Target, the single-stranded DNA-binding protein from Actinomycetes (possibly one domain of it): MSNPFNNGTIVGNAAREPKIFEHANGGATVKLNVYARNTFKNKSTGKVESEIVELTGYVADAKNLGVFGCIGAGDRVAVSYSLKTDNYTDKDGNKHYPLVARIDTVQLIDSKKESEARAARRENSADNAAANDSEEVPF
Starting binder, an 86-residue minibinder and the first baseline: GGGGSKSKYTLKQSADQLSASADYLKAMPDDEDGLQFRELMLKNYESDLNNGDFQNVSAAELAKRKALIARIKRFIARTKAKIAAQ

Modelled complex:
Amino acid sequence: MSNPFNNGTIVGNAAREPKIFEHANGGATVKLNVYARNTFKNKSTGKVESEIVELTGYVADAKNLGVFGCIGAGDRVAVSYSLKTDNYTDKDGNKHYPLVARIDTVQLIDSKKESEARAARRENSADNAAANDSEEVPF
Amino acid sequence: GGGGSKSKYTLKQSADQLSASADYLKAMPDDEDGLQFRELMLKNYESDLNNGDFQNVSAAELAKRKALIARIKRFIARTKAKIAAQ
């Protein structure tokens, strides 16, 4: 269960494969980009807009990514998170205190059948992508 | 690479994962929402290259990522043309 004093939820589609940044201690940082639609219209455009939100997760063992190893582009995800600061010092010695959404839990919403169908298309697309994209690029 | 105090990174991605990402970008609608998505993802993938986040990445893998960026730019051009024709 999330922290009742510091929690949020976002539901959307994984915009890309999660980025995996392995650490020397054997763990990894995961960057998950979620594409989500707003529930309201933008007053200036009259359209419902969408956002891509980067969330940051951590796994203790990079060889055991859990759900993060199963997420691919287009997969539907529900993410609970907490707002944190991710302090660092840059190469010039300047300290930074960026606000990050730290992942607490991630759930794949798609059925196993839908996830398997997407994975099968990925395998077939690797074989066909160069040829088909060339033929489709001219519009 | 970790410049300053940043951690060093090793991106773990396969050609299949990049191809699936390209397919998702291609399948997005050719309207204002799809344009916004493609432009945001272009910046996202360009940032991977520009910030030196890649460590120990082969020349072949780097070429695949540059190819993806080029494909996204073509998807953007297609989307803009279709929006302008409306």
């Amino acid at each position: 269960m999330s922290n009742p004093f510091n929690n949020g939820t976002i539901v959307g589609n994984a915009a890309r494969e999660p980025k995996i940044f392995e650490h020397a201690n054997g763990g990894a940082t995961v960057k998950l980009n979620v594409y989500a639609r707003n529930t309201f219209k933008n007053k200036s455009t009259g359209k419902v807009e969408s956002e891509i939100v980067e969330l940051t997760g951590y796994v203790a063992d990079a060889k055991n990514l859990g759900v993060f190893g199963c997420i691919g582009a287009g997969d539907r995800v529900a993410v609970s998170y907490s707002l944190k600061t991710d302090n660092y010092t840059d190469k010039d010695g300047n300290k930074h205190y960026p606000l990050v959404a730290r992942i607490d839990t991630v759930q794949l919403i798609d059925s196993k059948k839908e996830s398997e169908a997407r994975a099968a298309r990925r395998e077939n697309s690797a074989d066909n992508a160069a040829a088909n994209d060339s033929e489709e690029v001219p519009f | 690479g970790g410049g300053g105090s940043k951690s060093k990174y090793t991106l773990k991605q396969s050609a299949d994962q990049l191809s699936a990402s390209a397919d998702y970008l291609k399948a997005m609608p050719d309207d204002e929402d799809g344009l916004q998505f493609r432009e945001l993802m272009l910046k996202n993938y360009e940032s991977d290259l520009n910030n030196g986040d890649f460590q120990n990445v082969s020349a072949a893998e780097l070429a695949k990522r540059k190819a993806l960026i080029a494909r996204i730019k073509r998807f953007i051009a297609r989307t803009k043309a279709k929006i302008a024709a409306q």

Everything below, structures and binding changes alike, comes from a computer model that scores predicted interfaces; nothing was measured.

### Variant 1

This variant carried S21->T/Y45->S/D48->E/R74->Y and was a much poorer predicted binder, so the baseline stayed. In the baseline, S21 (helix 1) hydrogen-bonded target E17, and Y45 (helix 2) packed on target R16 and hydrogen-bonded E17. D48, one turn further along, formed salt bridges with target R16 and K19, while R74 (helix 3) only grazed F139. The model found no reliable placement for the variant, so its new contacts can't be read. D48->E keeps the negative charge, so the loss of the Y45 ring is a likelier contributor, though the substitutions weren't separated.

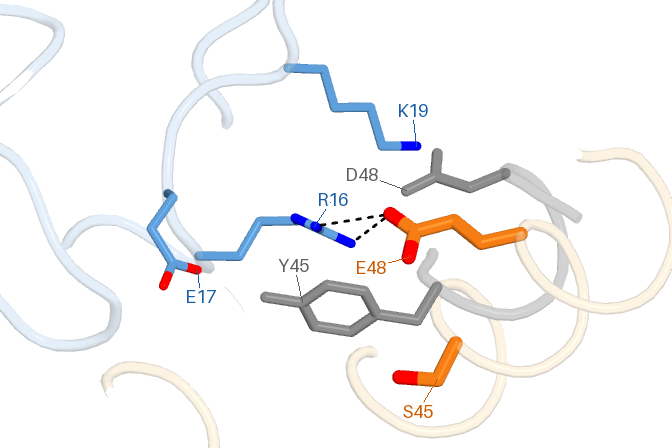
Close-up of D48->E and Y45->S with target residues R16, E17 and K19; old side chains are gray, new ones orange and the target's blue. In every panel, a dashed line is a polar contact in that particular model; the text goes by what most predictions agree on, which may be fewer bonds.

### Variant 2

Here the substitutions were S5->T/Y9->K/K12->H/Q36->R, and predicted binding was essentially unchanged. The baseline was kept. Position 5, in the N-terminal loop, had no steady target contact before or after. K9 still packed on target F21, as Y9 had, and R36 (helix 2) kept the hydrogen bond to the backbone of S50. H12, in strand 1, lost K12's packing and salt bridge with target E22, while binder D53 newly packed on F21. That new contact may have offset the lost one.

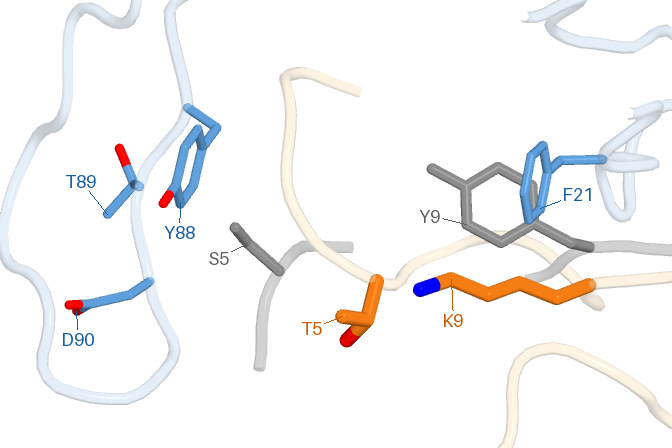
Close-up of Y9->K and S5->T with target residues F21, Y88, T89 and D90.

### Variant 3

G4->L/Y24->F/N44->F/R78->M came next, and the set was predicted to destabilize the complex badly. It was dropped. Y24 sits in helix 1 and packed on target A15, A73 and G74; N44, in helix 2, hydrogen-bonded R16; R78, in helix 3, packed on F139. G4 had no steady contact. The variant gave no trustworthy pose. Three of the changes put greasy side chains where polar ones or glycine had been, and N44->F removed a side chain able to hydrogen-bond R16, which may have contributed.

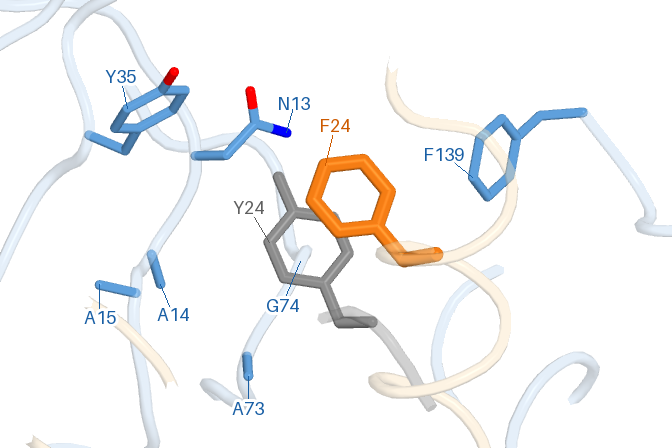
Close-up of Y24->F with target residues N13, A14, A15, Y35, A73, G74 and F139.

### Variant 4

With G4->Y/S19->K/R71->F/F75->E, the variant was a better predicted binder and became the new baseline. The binder shifted on the target. Y4 (loop) only brushed A24. K19 (helix 1), which replaced a serine grazing S125, now packed on target F139. F71 and E75, both in helix 3, made no steady contact themselves, but their unchanged neighbours A67 and L68 gained packing on F139. Fuller cover of that exposed aromatic ring is a plausible reason for the gain; which substitution drove it is unknown.

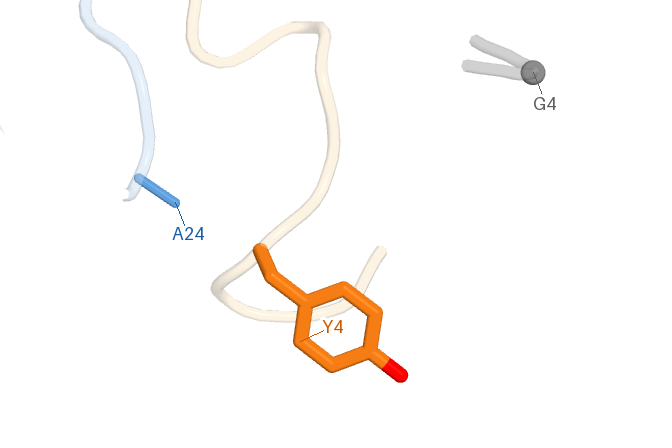
Close-up of G4->Y beside target residue A24, with the old binder laid onto the new pose.

### Variant 5

Built on the new baseline, Y9->K/F37->M/N44->S/D48->L was a far poorer predicted binder and was not kept. F37, in helix 2, packed on target A15, Y35 and I52. N44 hydrogen-bonded R16 and, since the shift, K19 as well. D48 bridged the same two basic residues, and Y9 packed on F21. No dependable pose emerged. D48->L removes the negative charge facing R16 and K19, a likely part of the loss. Y9->K had been tolerated in variant 2, in different company.

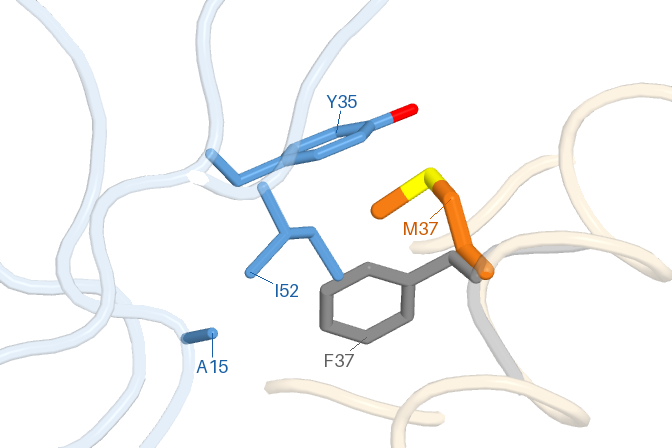
Close-up of F37->M with target residues A15, Y35 and I52, the variant laid onto the earlier design's pose.

### Variant 6

L11->I/Y45->A/L68->Y/F71->R produced a large predicted loss, and the baseline stood. L11 (strand 1) and F71 (helix 3) had no steady target contact. Y45 packed on target R16 and hydrogen-bonded E17, and L68 (helix 3) packed on F139. The model could not place this variant with confidence. Alanine at 45 has neither a ring to cover R16 nor a hydroxyl for E17, so that change probably hurt. F71->R also restored the starting residue.

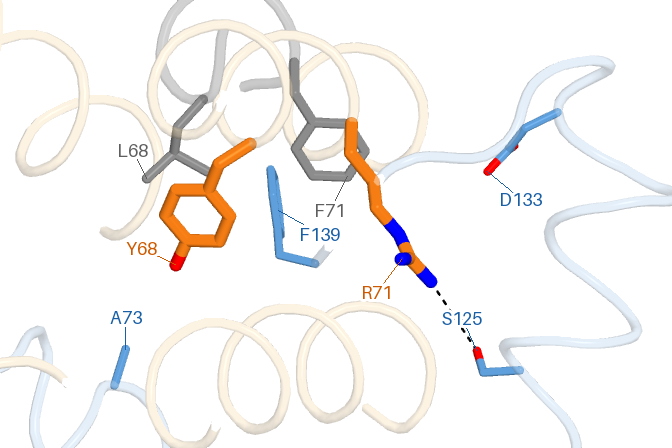
Close-up of F71->R and L68->Y with target residues A73, S125, D133 and F139.

### Variant 7

The set K8->V/A20->F/Y24->R/F37->Y was predicted to destabilize the complex strongly, so it was set aside. K8, in the N-terminal loop, packed on target E22 and paired with it backbone to backbone. A20 (helix 1) just touched A73; Y24 packed on A73 and G74; F37 packed on A15, Y35 and I52. None of these could be followed into the variant, whose pose was unreliable. Y24->R swaps an aromatic ring for a charged chain beside small target residues, a reasonable suspect but not an isolated one.

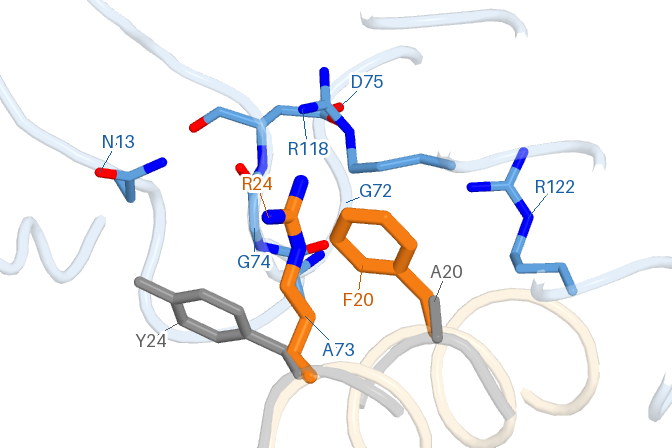
Close-up of Y24->R and A20->F with target residues N13, G72, A73, G74, D75, R118 and R122, the variant laid onto the earlier design's pose.

### Variant 8

L18->M/A20->M/D23->H/F37->H was a much poorer predicted binder, and the baseline was retained. This time the pose was readable, though shifted. In helix 1, M18 kept L18's packing on F139, M20 packed on R122, and H23 gained packing and a hydrogen bond with S125. In helix 2, H37 held Y35 but lost A15 and I52, and M41 lost R16. Q36, L40 and N44 picked up new contacts. Histidine is more polar than phenylalanine, which may suit I52 poorly.

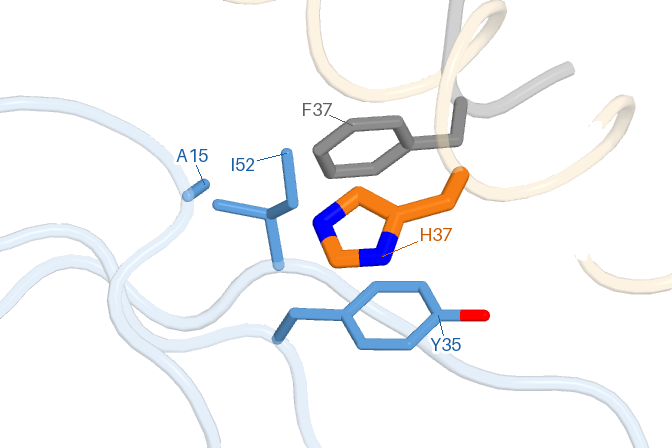
Close-up of F37->H with target residues A15, Y35 and I52.

### Variant 9

Next were T10->E/D16->E/K19->E/Y24->Q, a combination with a large predicted loss that was not carried forward. T10 (strand 1) hydrogen-bonded target E22, K19 packed on F139, and Y24 packed on A73 and G74. D16, in the loop before helix 1, had no steady contact. The variant's pose was too uncertain to compare. T10->E sets a negative charge near the target's own E22, so repulsion there is a fair inference.

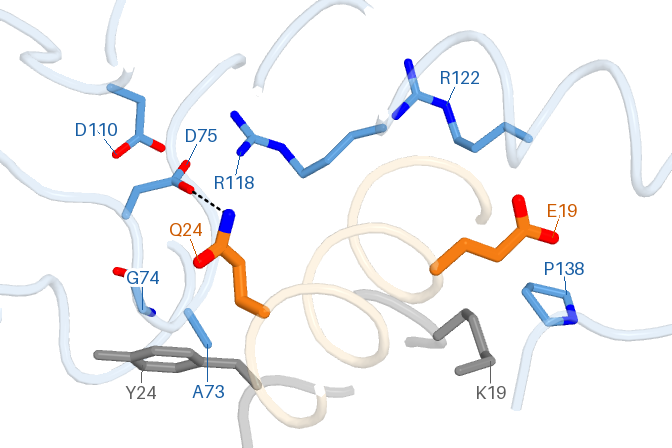
Close-up of Y24->Q and K19->E with target residues A73, G74, D75, D110, R118, R122 and P138.

### Variant 10

D23->T/M28->F/L40->A/L68->A made for a far poorer predicted binder; the baseline was unchanged. T23 (helix 1) merely grazed target R121. F28, in the loop after helix 1, packed on N13 instead of Y35. A40 (helix 2) still met I52 and added Y35, and A68 (helix 3) still met F139. The pose moved, however: M41 left A15 and R16 for A73, and N44 lost its hydrogen bond to R16. Both alanines are smaller than leucine and probably bury less surface, even against the same residues.

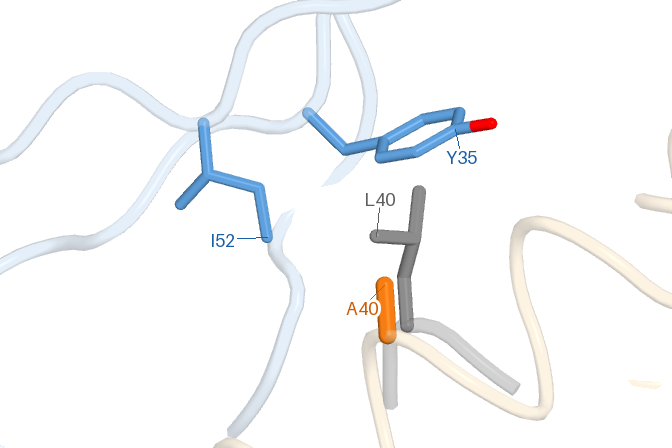
Close-up of L40->A with target residues Y35 and I52, the old binder laid onto the new pose.

### Variant 11

S21->D/Y24->L/D48->R/K64->R was predicted to bind much more weakly, and was rejected. S21 lightly touched target E17 and A73, Y24 packed on A73 and G74, and K64 (helix 3) grazed F139. D48 held its salt bridges with R16 and K19. No convincing pose came back. D48->R places positive charge facing two positive target residues, which likely repels, while S21->D brings a negative charge towards E17.

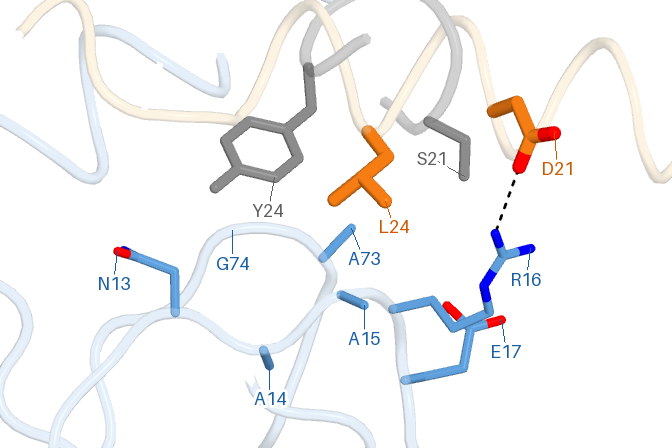
Close-up of Y24->L and S21->D with target residues N13, A14, A15, R16, E17, A73 and G74.

### Variant 12

For L18->V/N44->S/Y45->H/D48->P the predicted loss was again large, leaving the baseline in place. L18 packed on target F139, N44 hydrogen-bonded R16 and K19, Y45 covered R16 and hydrogen-bonded E17, and D48 bridged R16 and K19. The variant's placement was unclear. Proline is a poor fit inside a helix and carries no charge, so D48->P could have cost both helix 2 and the salt bridges.

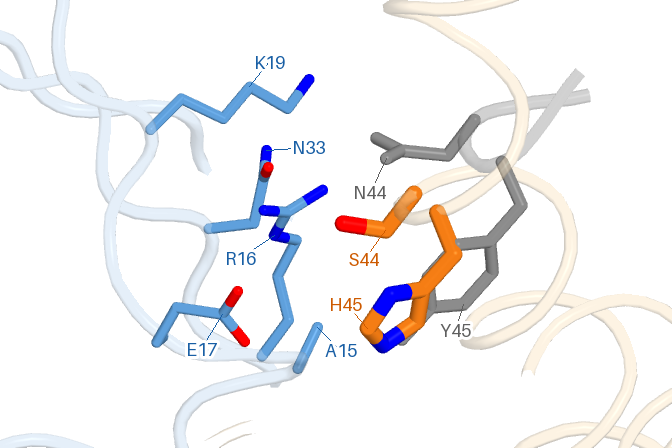
Close-up of N44->S and Y45->H with target residues A15, R16, E17, K19 and N33.

### Variant 13

Y9->F/T10->N/Y45->W/A67->L was a much poorer predicted binder and went no further. The pose shifted. F9 lost its hold on F21, N10 swapped the hydrogen bond to E22 for light touches on E17, P18 and L65, and L67 (helix 3) traded packing on F139 for a brush with P138. W45 left R16 and E17 and packed on A73. Tryptophan is bulkier than tyrosine and may not have fitted the same spot.

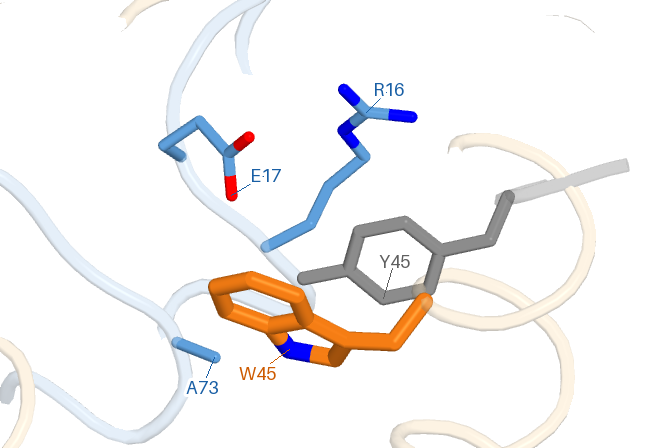
Close-up of Y45->W with target residues R16, E17 and A73.

### Variant 14

T10->K/Q17->A/E32->D/N44->M gave a better predicted binder, which became the baseline. K10 paired backbone to backbone with target E22, where T10 had made a hydrogen bond. A17 (helix 1) still packed on E17, and D32 (helix 2) kept its salt bridge with K47. M44 gave up hydrogen bonds to R16 and K19 and packed on A15, R16 and N33. Elsewhere L11, K12 and S14 gained contacts with F21, I20 and E17, while F37 and M41 lost A15, and M41 also lost R16. Methionine's long, flexible, nonpolar chain probably covers more surface than asparagine, but the four changes weren't tested apart.

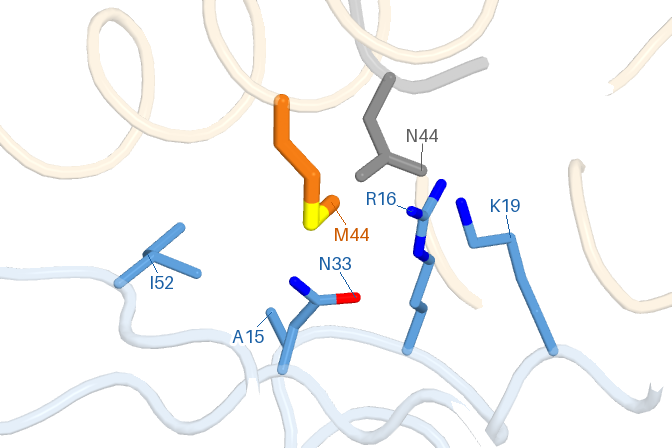
Close-up of N44->M with target residues A15, R16, K19, N33 and I52.

### Variant 15

On this newer baseline, K19->Y/M44->P/D48->S/E75->H was predicted to destabilize the complex severely, and it was discarded. K19 by now only grazed target R122 and F139, and E75 (helix 3) grazed S134 and E135. M44 packed on A15, R16 and N33, and D48 bridged R16 and K19. The model offered no firm pose. Serine at 48 is uncharged and cannot form those salt bridges, and proline at 44 probably strains helix 2.

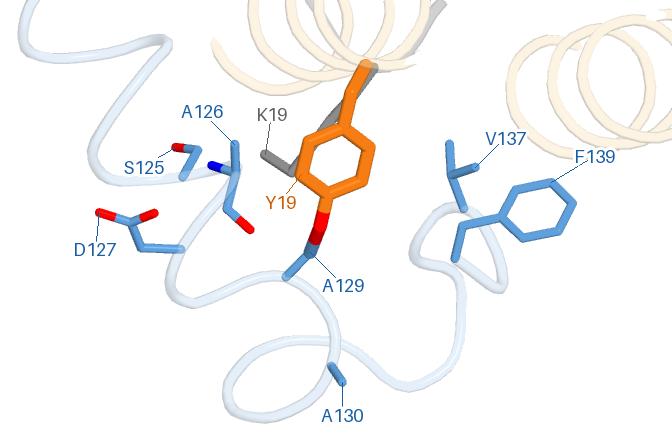
Close-up of K19->Y with target residues S125, A126, D127, A129, A130, V137 and F139.

### Variant 16

L11->Y/Y24->E/F37->K/R78->K was a far poorer predicted binder, so the baseline held. Y11 packed on K19 and F21 just as L11 had. E24 kept A73 and gained a salt bridge with R122, but lost A15 and G74. K37 stayed on Y35. K78 only skimmed residues 133 to 135, without R78's hydrogen bond to S134. D33's salt bridge with R37 also vanished. Charged chains at 24 and 37 probably pay more to be buried than the aromatic rings they replaced.

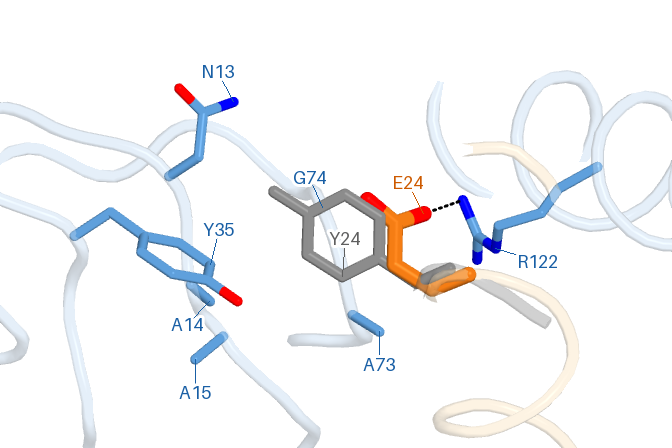
Close-up of Y24->E with target residues N13, A14, A15, Y35, A73, G74 and R122.

### Variant 17

D32->Q/F37->L/L40->D/E75->Q brought another large predicted loss and was not adopted. Q32 lost the salt bridge with K47, L37 still packed on Y35, and Q75 barely reached E135. L40 had packed on Y35, S50, E51 and I52; D40 kept only I52. Nearby, Y24 lost A15 and K26 lost its hydrogen bond to the backbone of E135. Aspartate is charged and short, a poor match for I52 and for the like-charged E51.

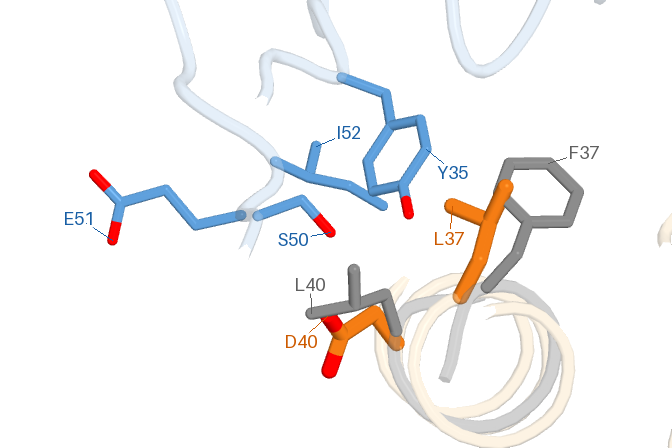
Close-up of L40->D and F37->L with target residues Y35, S50, E51 and I52.

### Variant 18

G3->M/Q13->Y/S14->Y/A20->Y was a much poorer predicted binder, and the baseline survived. The edited residues mostly gained contacts: Y13 packed on E17, I20, L65 and G69, Y14 hydrogen-bonded the backbone of I20, and Y20 packed on G72, D75 and R121 and hydrogen-bonded the last two. M3 lost its light touch on D86 and Y88. But the pose shifted, costing K10's backbone pairing with E22 and the packing of Y9 and L11 on F21. Three bulky tyrosines may have pushed the binder off its earlier seat.

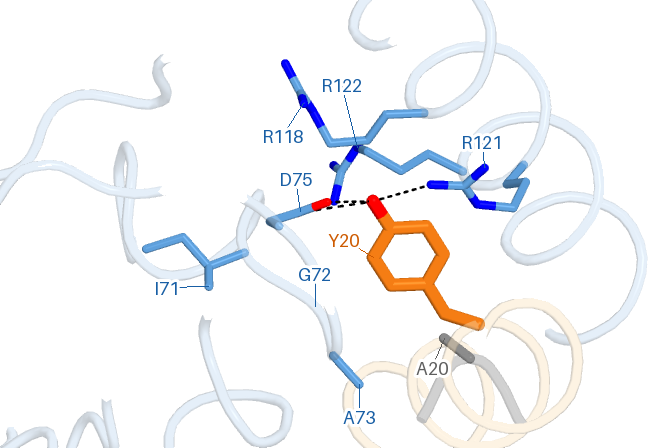
Close-up of A20->Y with target residues I71, G72, A73, D75, R118, R121 and R122.

### The overall best and what this target wants

Variant 14 finished as the best design, a far better predicted binder than the start: GGGYSKSKYKLKQSADALKASADYLKAMPDDDDGLQFRELMLKMYESDLNNGDFQNVSAAELAKRKALIAFIKREIARTKAKIAAQ

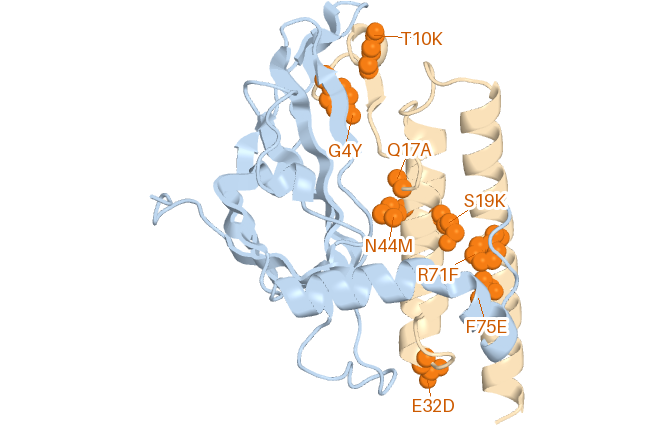
The whole final complex, target pale blue and binder pale orange, with side chains that differ from the start as orange spheres.

The predictions favor a binder whose helix 2 does much of the work. D48 should stay aspartate to face R16 and K19: glutamate, leucine, arginine, proline and serine all appeared in losing sets. Y45 wants its tyrosine, since smaller residues and tryptophan fared no better. Position 44 favors a flexible nonpolar chain such as methionine, while phenylalanine, serine and proline came with losses. Keep F37 and L40 greasy, against Y35 and I52.

In helix 1, Y24 belongs against A15, A73 and G74; every replacement came with a loss. A20 is best left small. In strand 1, backbone pairing with E22 and I20 looks worth protecting, and a lysine at 10 is compatible with it. Near F139, keep L18 and L68, and keep F71 against the adjoining E135, V137 and P138.

Avoid positive charge facing R16 and K19, acids beside E22 or E51, proline within helix 2, and added bulk at 13, 14 and 20. These substitutions were always tested in groups, so each lesson is a lean in the predictions, not a proven single effect.